# Editing a nanobody against the ATP synthase epsilon chain

A lysine stands among the largely hydrophobic strand residues that form this site on the ATP synthase epsilon chain. The binder was a nanobody, numbered sequentially here. All structures and binding changes came from computational prediction rather than experiment.

Target: MLKIKIITKNKTIESNLEANSIIMPTTLGPAGVLNNHDNMVILLNVGIAVVECVNEKRKYLIKNGVCKILNNSITLLCDNCETKEEINIKQAKMDKEKYQKEVDQININKDEYQKSYKKLEEAKFKIMMMEN

Starting binder: QVQLVESGGGLVQSGDSLRLSCTASGRISRFALLGWYRQAPGKRRELVADIILEDIKEYADSVKGRFTISRDNTKDTVYLQMNSLKPEDTAVYYCNAMRVYSSTSYWGKGTQVTVSS

Structure prediction before any mutation:
């Protein structure tokens, strides 16, 4: 079985989660990992990681980061990671509306646009995670 | 093809410090992961410390607060500063490097660290 660790700068989200598979958002698109995957370092995008455990699926909203795959040990080192239980759906819908307006109004300053766009995408993924 | 060469190992007493160096034959800035592993007799090779994407550092619990990993891209060298050494730190220490999205892992031949009580 896979042994999955999920860590952010501030805390350990999962220290040794046993799983059959994980699907991750990567900079090359969604990637699936099963037992005996080659050793690899993968760049994570914002999106939803899905871990297939024995009796359940667990979902994690991943904000950029890196994944290290070594001998069925998978370590996600993320800027941030949220579970379904940590998401406030009302706040996410409010954030989506707010950052959509900012993205539509901030077209001259590239840095502010990119920051607001990332927050908009995060809000969209939070809503998506709660609706599935 | 990149070669990794470790140096700085040796025989020391408990409580001493050692600094390991790992010099690459190519640019280390092209690697997403640079790290140190160790293998004691009869045990699996285990992570000691690594640096991921320049500044994300990871340490084994057994070495936190005693060991420090660092890198110098201008010298293409990765360092492991080992303080307050214990007999259980005795092992062959290996330098490791990996690129993103590549299954190729580069390893040095290792350097022996022996800590006597």
């Amino acid at each position: 079985m896979l042994k999955i660790k999920i860590i952010t700068k501030n805390k350990t989200i999962e220290s040794n989660l046993e799983a059959n598979s994980i699907i991750m958002p990567t900079t090359l698109g969604p990637a699936g990992v099963l037992n005996n995957h080659d050793n690899m370092v993968i760049l994570l995008n914002v999106g939803i990681a899905v871990v297939e455990c024995v009796n359940e699926k667990r979902k994690y909203l991943i904000k950029n980061g890196v994944c290290k795959i070594l001998n069925n040990s998978i370590t996600l080192l993320c800027d941030n990671c949220e579970t379904k239980e940590e998401i406030n759906i009302k706040q996410a819908k409010m954030d989506k509306e707010k950052y959509q307006k900012e993205v539509d109004q901030i077209n001259i300053n590239k840095d502010e646009y990119q920051k607001s766009y990332k927050k908009l995408e995060e809000a969209k993924f939070k809503i998506m995670m709660m609706e599935n | 093809q990149v070669q990794l060469v470790e140096s700085g190992g040796g025989l020391v007493q408990s409580g001493d410090s050692l600094r390991l160096s790992c010099t690459a034959s190519g640019r280390i800035s092209r690697f997403a992961l640079l790290g140190w592993y160790r293998q004691a007799p009869g045990k699996r090779r285990e992570l000691v410390a690594d640096i991921i994407l320049e500044d994300i550092k990871e340490y084994a619990d057994s070495v936190k607060g005693r060991f420090t990993i660092s890198r110098d891209n201008t010298k293409d060298t990765v360092y492991l500063q080992m303080n307050s050494l214990k007999p259980e730190d005795t092992a062959v220490y290996y330098c490791n490097a990996m690129r993103v999205y590549s299954s190729t892992s580069y390893w040095g031949k290792g350097t022996q660290v022996t800590v006597s009580s």

Initially, binder D50 and E58 formed salt bridges with that lysine, target K68, while CDR3 lay along target residues D38 to L43. Each mutant was built on and compared with the incumbent, the best design so far.

## V100A

Binder V100, in CDR3, rested against target L43. The alanine variant was predicted to perform better than the starting design and became the incumbent. A100 kept the contact, suggesting that a methyl group sufficed in this space.

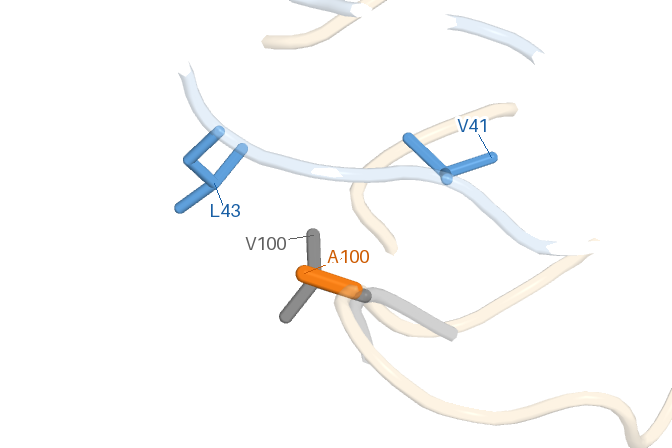
V100A beside target V41 and L43, with the old side chain gray, the new one orange and target residues blue. Here and below, any dashes link polar atoms that lie close in one sampled model; only those that persist from model to model count as bonds in the text.

## I52V

Binder I52, in CDR2, touched target V66 and L77. The mutant was modelled to engage the target about as tightly as the incumbent, which stayed. The shorter valine kept V66 and traded L77 for K68, apparently an even exchange.

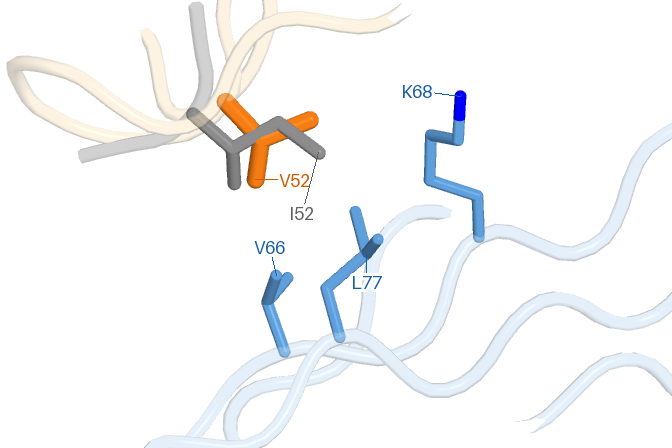
I52V with target V66, K68 and L77.

## I52F

The same isoleucine, against target V66 and L77, became phenylalanine. Predicted binding rose, and the edit was kept. The ring added target G65, probably covering more of the hydrophobic surface. Elsewhere, binder E58 gained a salt bridge to target K5 and binder I56 reached target C78 and D79, while binder L53 and M98 each lost a contact.

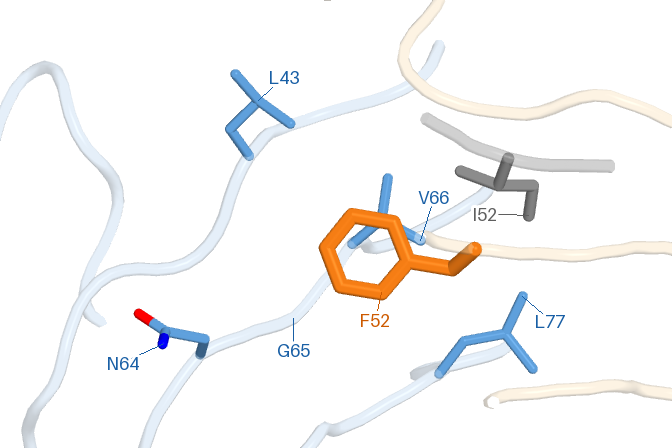
I52F with target G65, V66 and L77.

## R99I/S102Y

In CDR3, binder R99 grazed target V41, and S102 grazed target N39 and M40. The variant was predicted to perform far worse than the incumbent and was discarded. It could not be reliably placed on the target, a result these faint contacts did not explain.

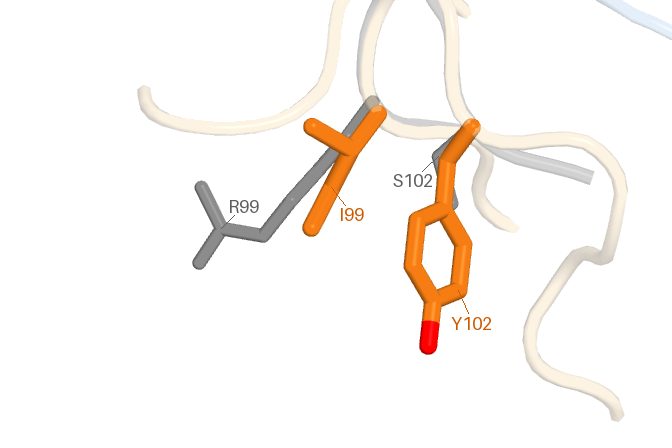
R99I/S102Y, with no target residue near enough to draw.

## F52I/E58H

Binder F52 contacted target G65, V66 and L77; E58, also in CDR2, paired with target K5 and K68 and touched I7 and T75. The mutant was expected to bind far less tightly, leaving the incumbent in place. No convincing complex emerged. Isoleucine had been tolerated earlier, so suspicion fell on the histidine, which lacks the negative charge to pair with the lysines.

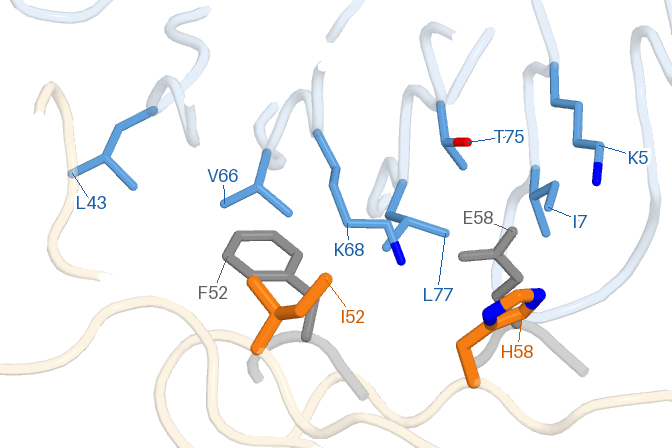
F52I/E58H with target K5, V66, K68 and L77.

## K57I/R99F/Y101S

Binder K57 (CDR2) brushed target I7 and L77, and R99 brushed V41. Binder Y101 (CDR3) hydrogen-bonded to target T27 and the V41 and L43 backbones, and lay against L28, I42 and L43. Predicted binding dropped sharply, and the edits were rejected. The binding mode was uncertain. Serine may have been too short to reach target T27 and L28, though the other edits could also have contributed.

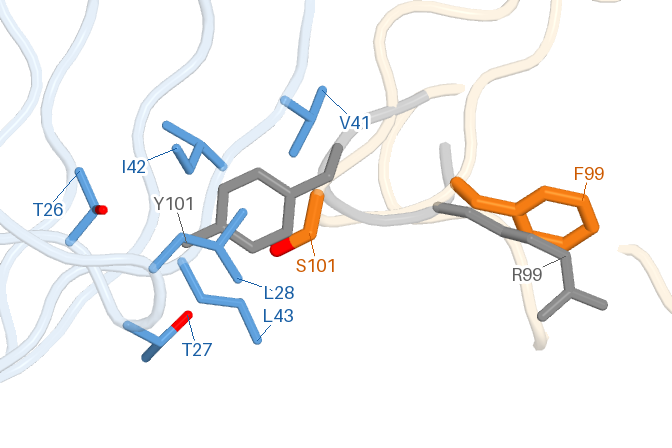
Y101S and R99F with target T27, L28, V41 and L43.

## F52L/Y101N/S103K

Binder F52 sat on target G65, V66 and L77, Y101 held target T27, L28 and V41 to L43, and S103 (CDR3) had no stable partner by this stage. In the prediction, the variant outperformed the incumbent and replaced it.

The binder shifted on the target. L52 touched target V66, K68 and L77. N101 lost target I42 but kept L28, L43 and hydrogen bonds to T27, V41 and L43, so the ring appeared dispensable. K103 formed a salt bridge with target D38 and leaned on M40. Binder A32, L53 and M98 gained hydrophobic contacts, while I56 and E58 shed some. No single edit could be credited.

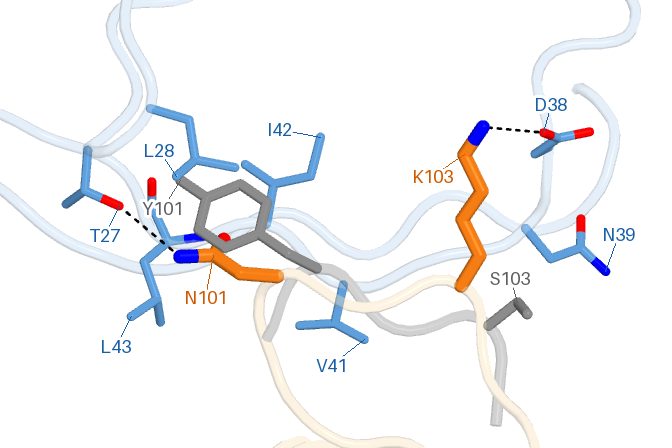
Y101N and S103K with target T27, L28, D38 and L43.

## L52F/E58Y/N101L

Binder L52 touched target V66, K68 and L77, E58 bridged target K5 and K68, and N101 hydrogen-bonded to target T27, V41 and L43. Modelled engagement was far weaker than the incumbent's, and nothing was carried forward. No dependable placement was found. Phenylalanine had been accepted before, making the lost charge at 58 or the lost polar side chain at 101 likelier causes.

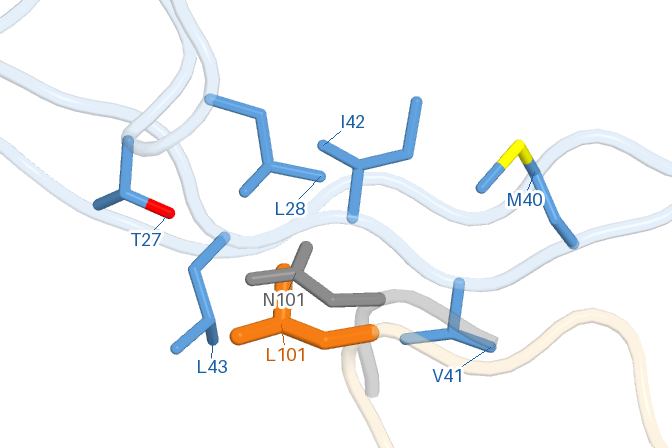
N101L with target T27, L28, V41 and L43.

## R30S/I56Y

Binder R30 (CDR1) made no lasting contact, and I56 (CDR2) touched target L77. Computed binding rose, and both edits were adopted. Y56 spanned target I7 and L77, plausibly covering more nonpolar surface. S30 also stayed off the target, but an indirect contribution could not be excluded.

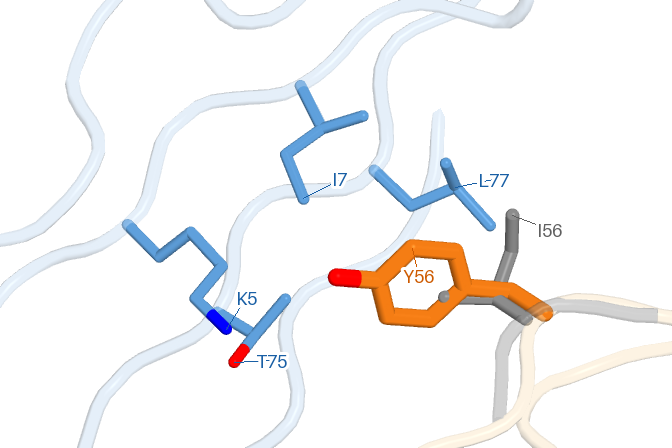
I56Y with target I7 and L77.

## L52R

Binder L52 now nestled among target V41, V66, K68 and L77. The arginine variant was predicted to perform far worse, so leucine stayed. No credible complex formed, probably because the edit put a positive charge into a hydrophobic patch beside a lysine.

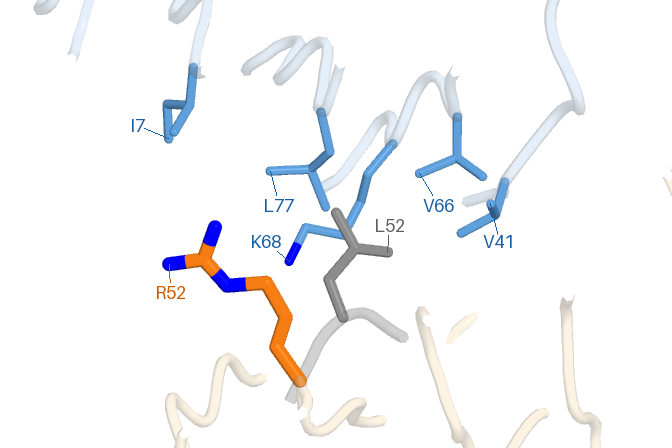
L52R with target V41, V66, K68 and L77.

## L53P/S102K

Binder L53 (CDR2) lay against target V66, and S102 skimmed target M40 and V41. The mutant was predicted to bind less tightly than the incumbent and was set aside. Both positions kept their contacts, but binder L52 lost target V41. Proline's constrained backbone may have displaced its neighbour, although it was not tested alone.

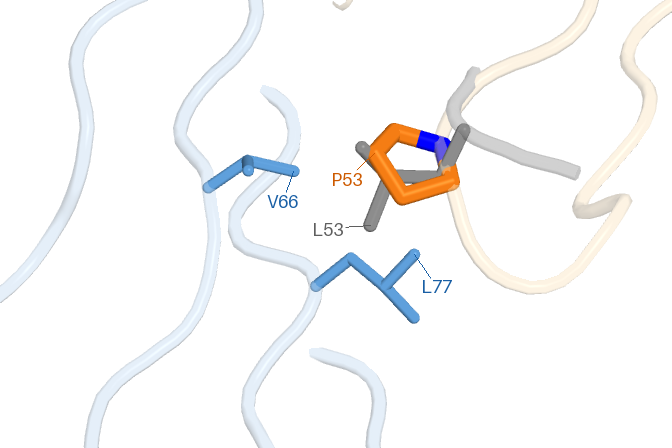
L53P with target V66 and L77.

## I28L/K103T/T104K

Binder I28 (CDR1) and T104 (CDR3) had no consistent partners, while K103 engaged target D38 and M40. Modelled binding held roughly steady, and the incumbent remained. L28 and K104 of the binder stayed uninvolved, and T103 kept only target M40. The salt bridge therefore seemed dispensable, unless the other edits compensated.

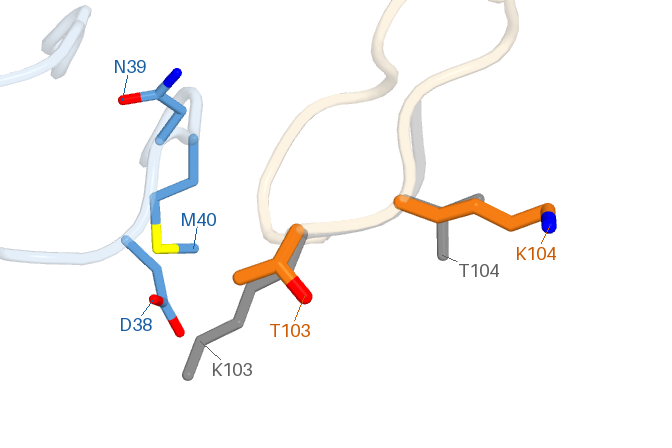
K103T and T104K with target D38, N39 and M40.

## L52W/N101V/K103Y

Binder L52 covered target V41, V66, K68 and L77, N101 bonded to target T27, V41 and L43, and K103 met target D38 and M40. Predicted performance fell far below the incumbent's, and the edits were dropped. The binder's position was unresolved. Tryptophan may have been too bulky, and valine's side chain cannot hydrogen-bond, but the effects could not be separated.

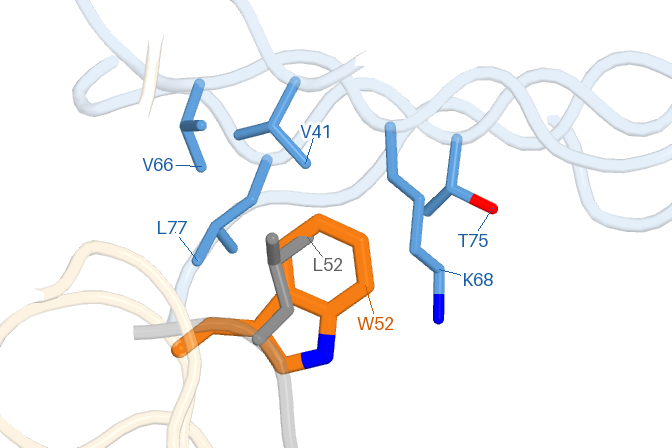
L52W with target V41, V66, K68 and L77.

## R99K

Binder R99 made only glancing contact with target V41. The mutant was expected to bind about as tightly as the incumbent, which was retained. Lysine preserved the charge and the faint contact, consistent with a peripheral role, and binder M98 picked up target N39.

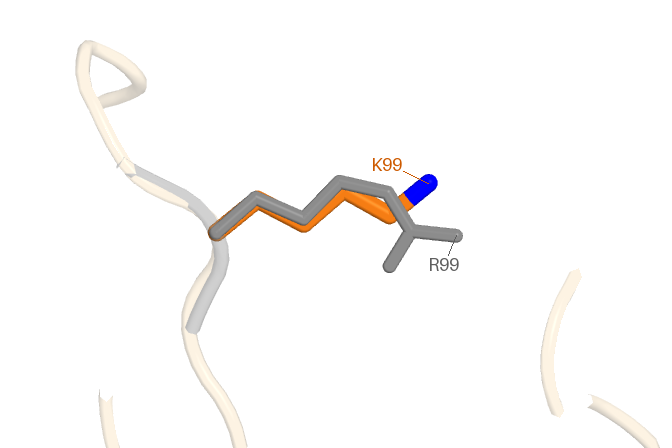
R99K, with no target residue within drawing range.

## L33I/L53F/R99F

Binder L33 (CDR1) touched target V41 and K68, L53 touched target V66, and R99 grazed target V41. Predicted binding dropped steeply, and the incumbent stood. All three replacements kept the same partners, so the contacts did not explain the loss.

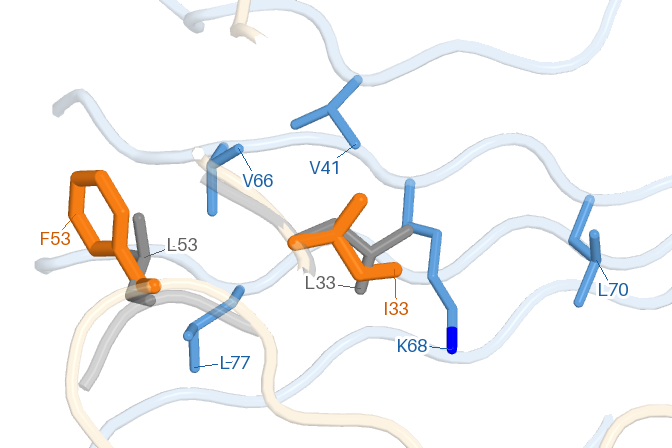
L33I and L53F with target V41, V66 and K68.

## The resulting design

The best design carried R30S/I52L/I56Y/V100A/Y101N/S103K. It was predicted to bind far better than the start, with a confidently modelled interface.

Final binder: QVQLVESGGGLVQSGDSLRLSCTASGRISSFALLGWYRQAPGKRRELVADILLEDYKEYADSVKGRFTISRDNTKDTVYLQMNSLKPEDTAVYYCNAMRANSKTSYWGKGTQVTVSS

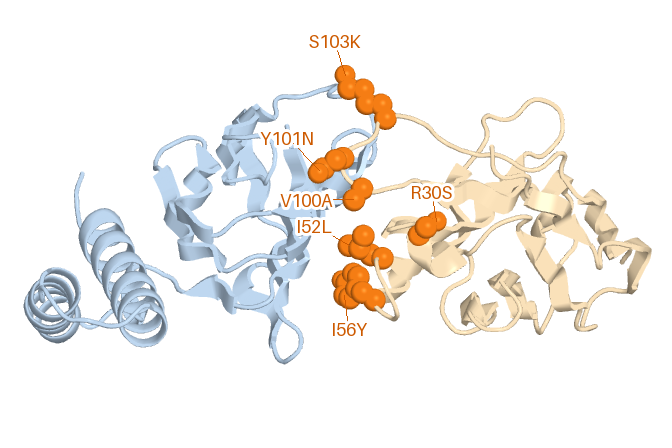
The final complex, with the target pale blue, the binder pale orange and changed side chains as orange spheres.

## What the predictions favored

The predictions favored hydrophobic cover over target I7, V41, V66 and L77, supplied by binder A32, L33, L52, L53 and Y56. Position 52 accepted leucine or phenylalanine, whereas arginine was strongly disfavored. Target K5 and K68 were matched by acidic side chains, with binder E58 pairing with both and D50 with K68.

In CDR3, the models preferred a small residue at 100 against target L43 and kept M98 on target M40. Position 101 suited a polar side chain able to reach target T27, either asparagine or tyrosine. The bridge from binder K103 to target D38 appeared optional.

Changes to treat warily, all tested only in combination, were removing the charge at 58, tryptophan at 52, proline at 53, hydrophobic residues at 99, and serine, leucine or valine at 101.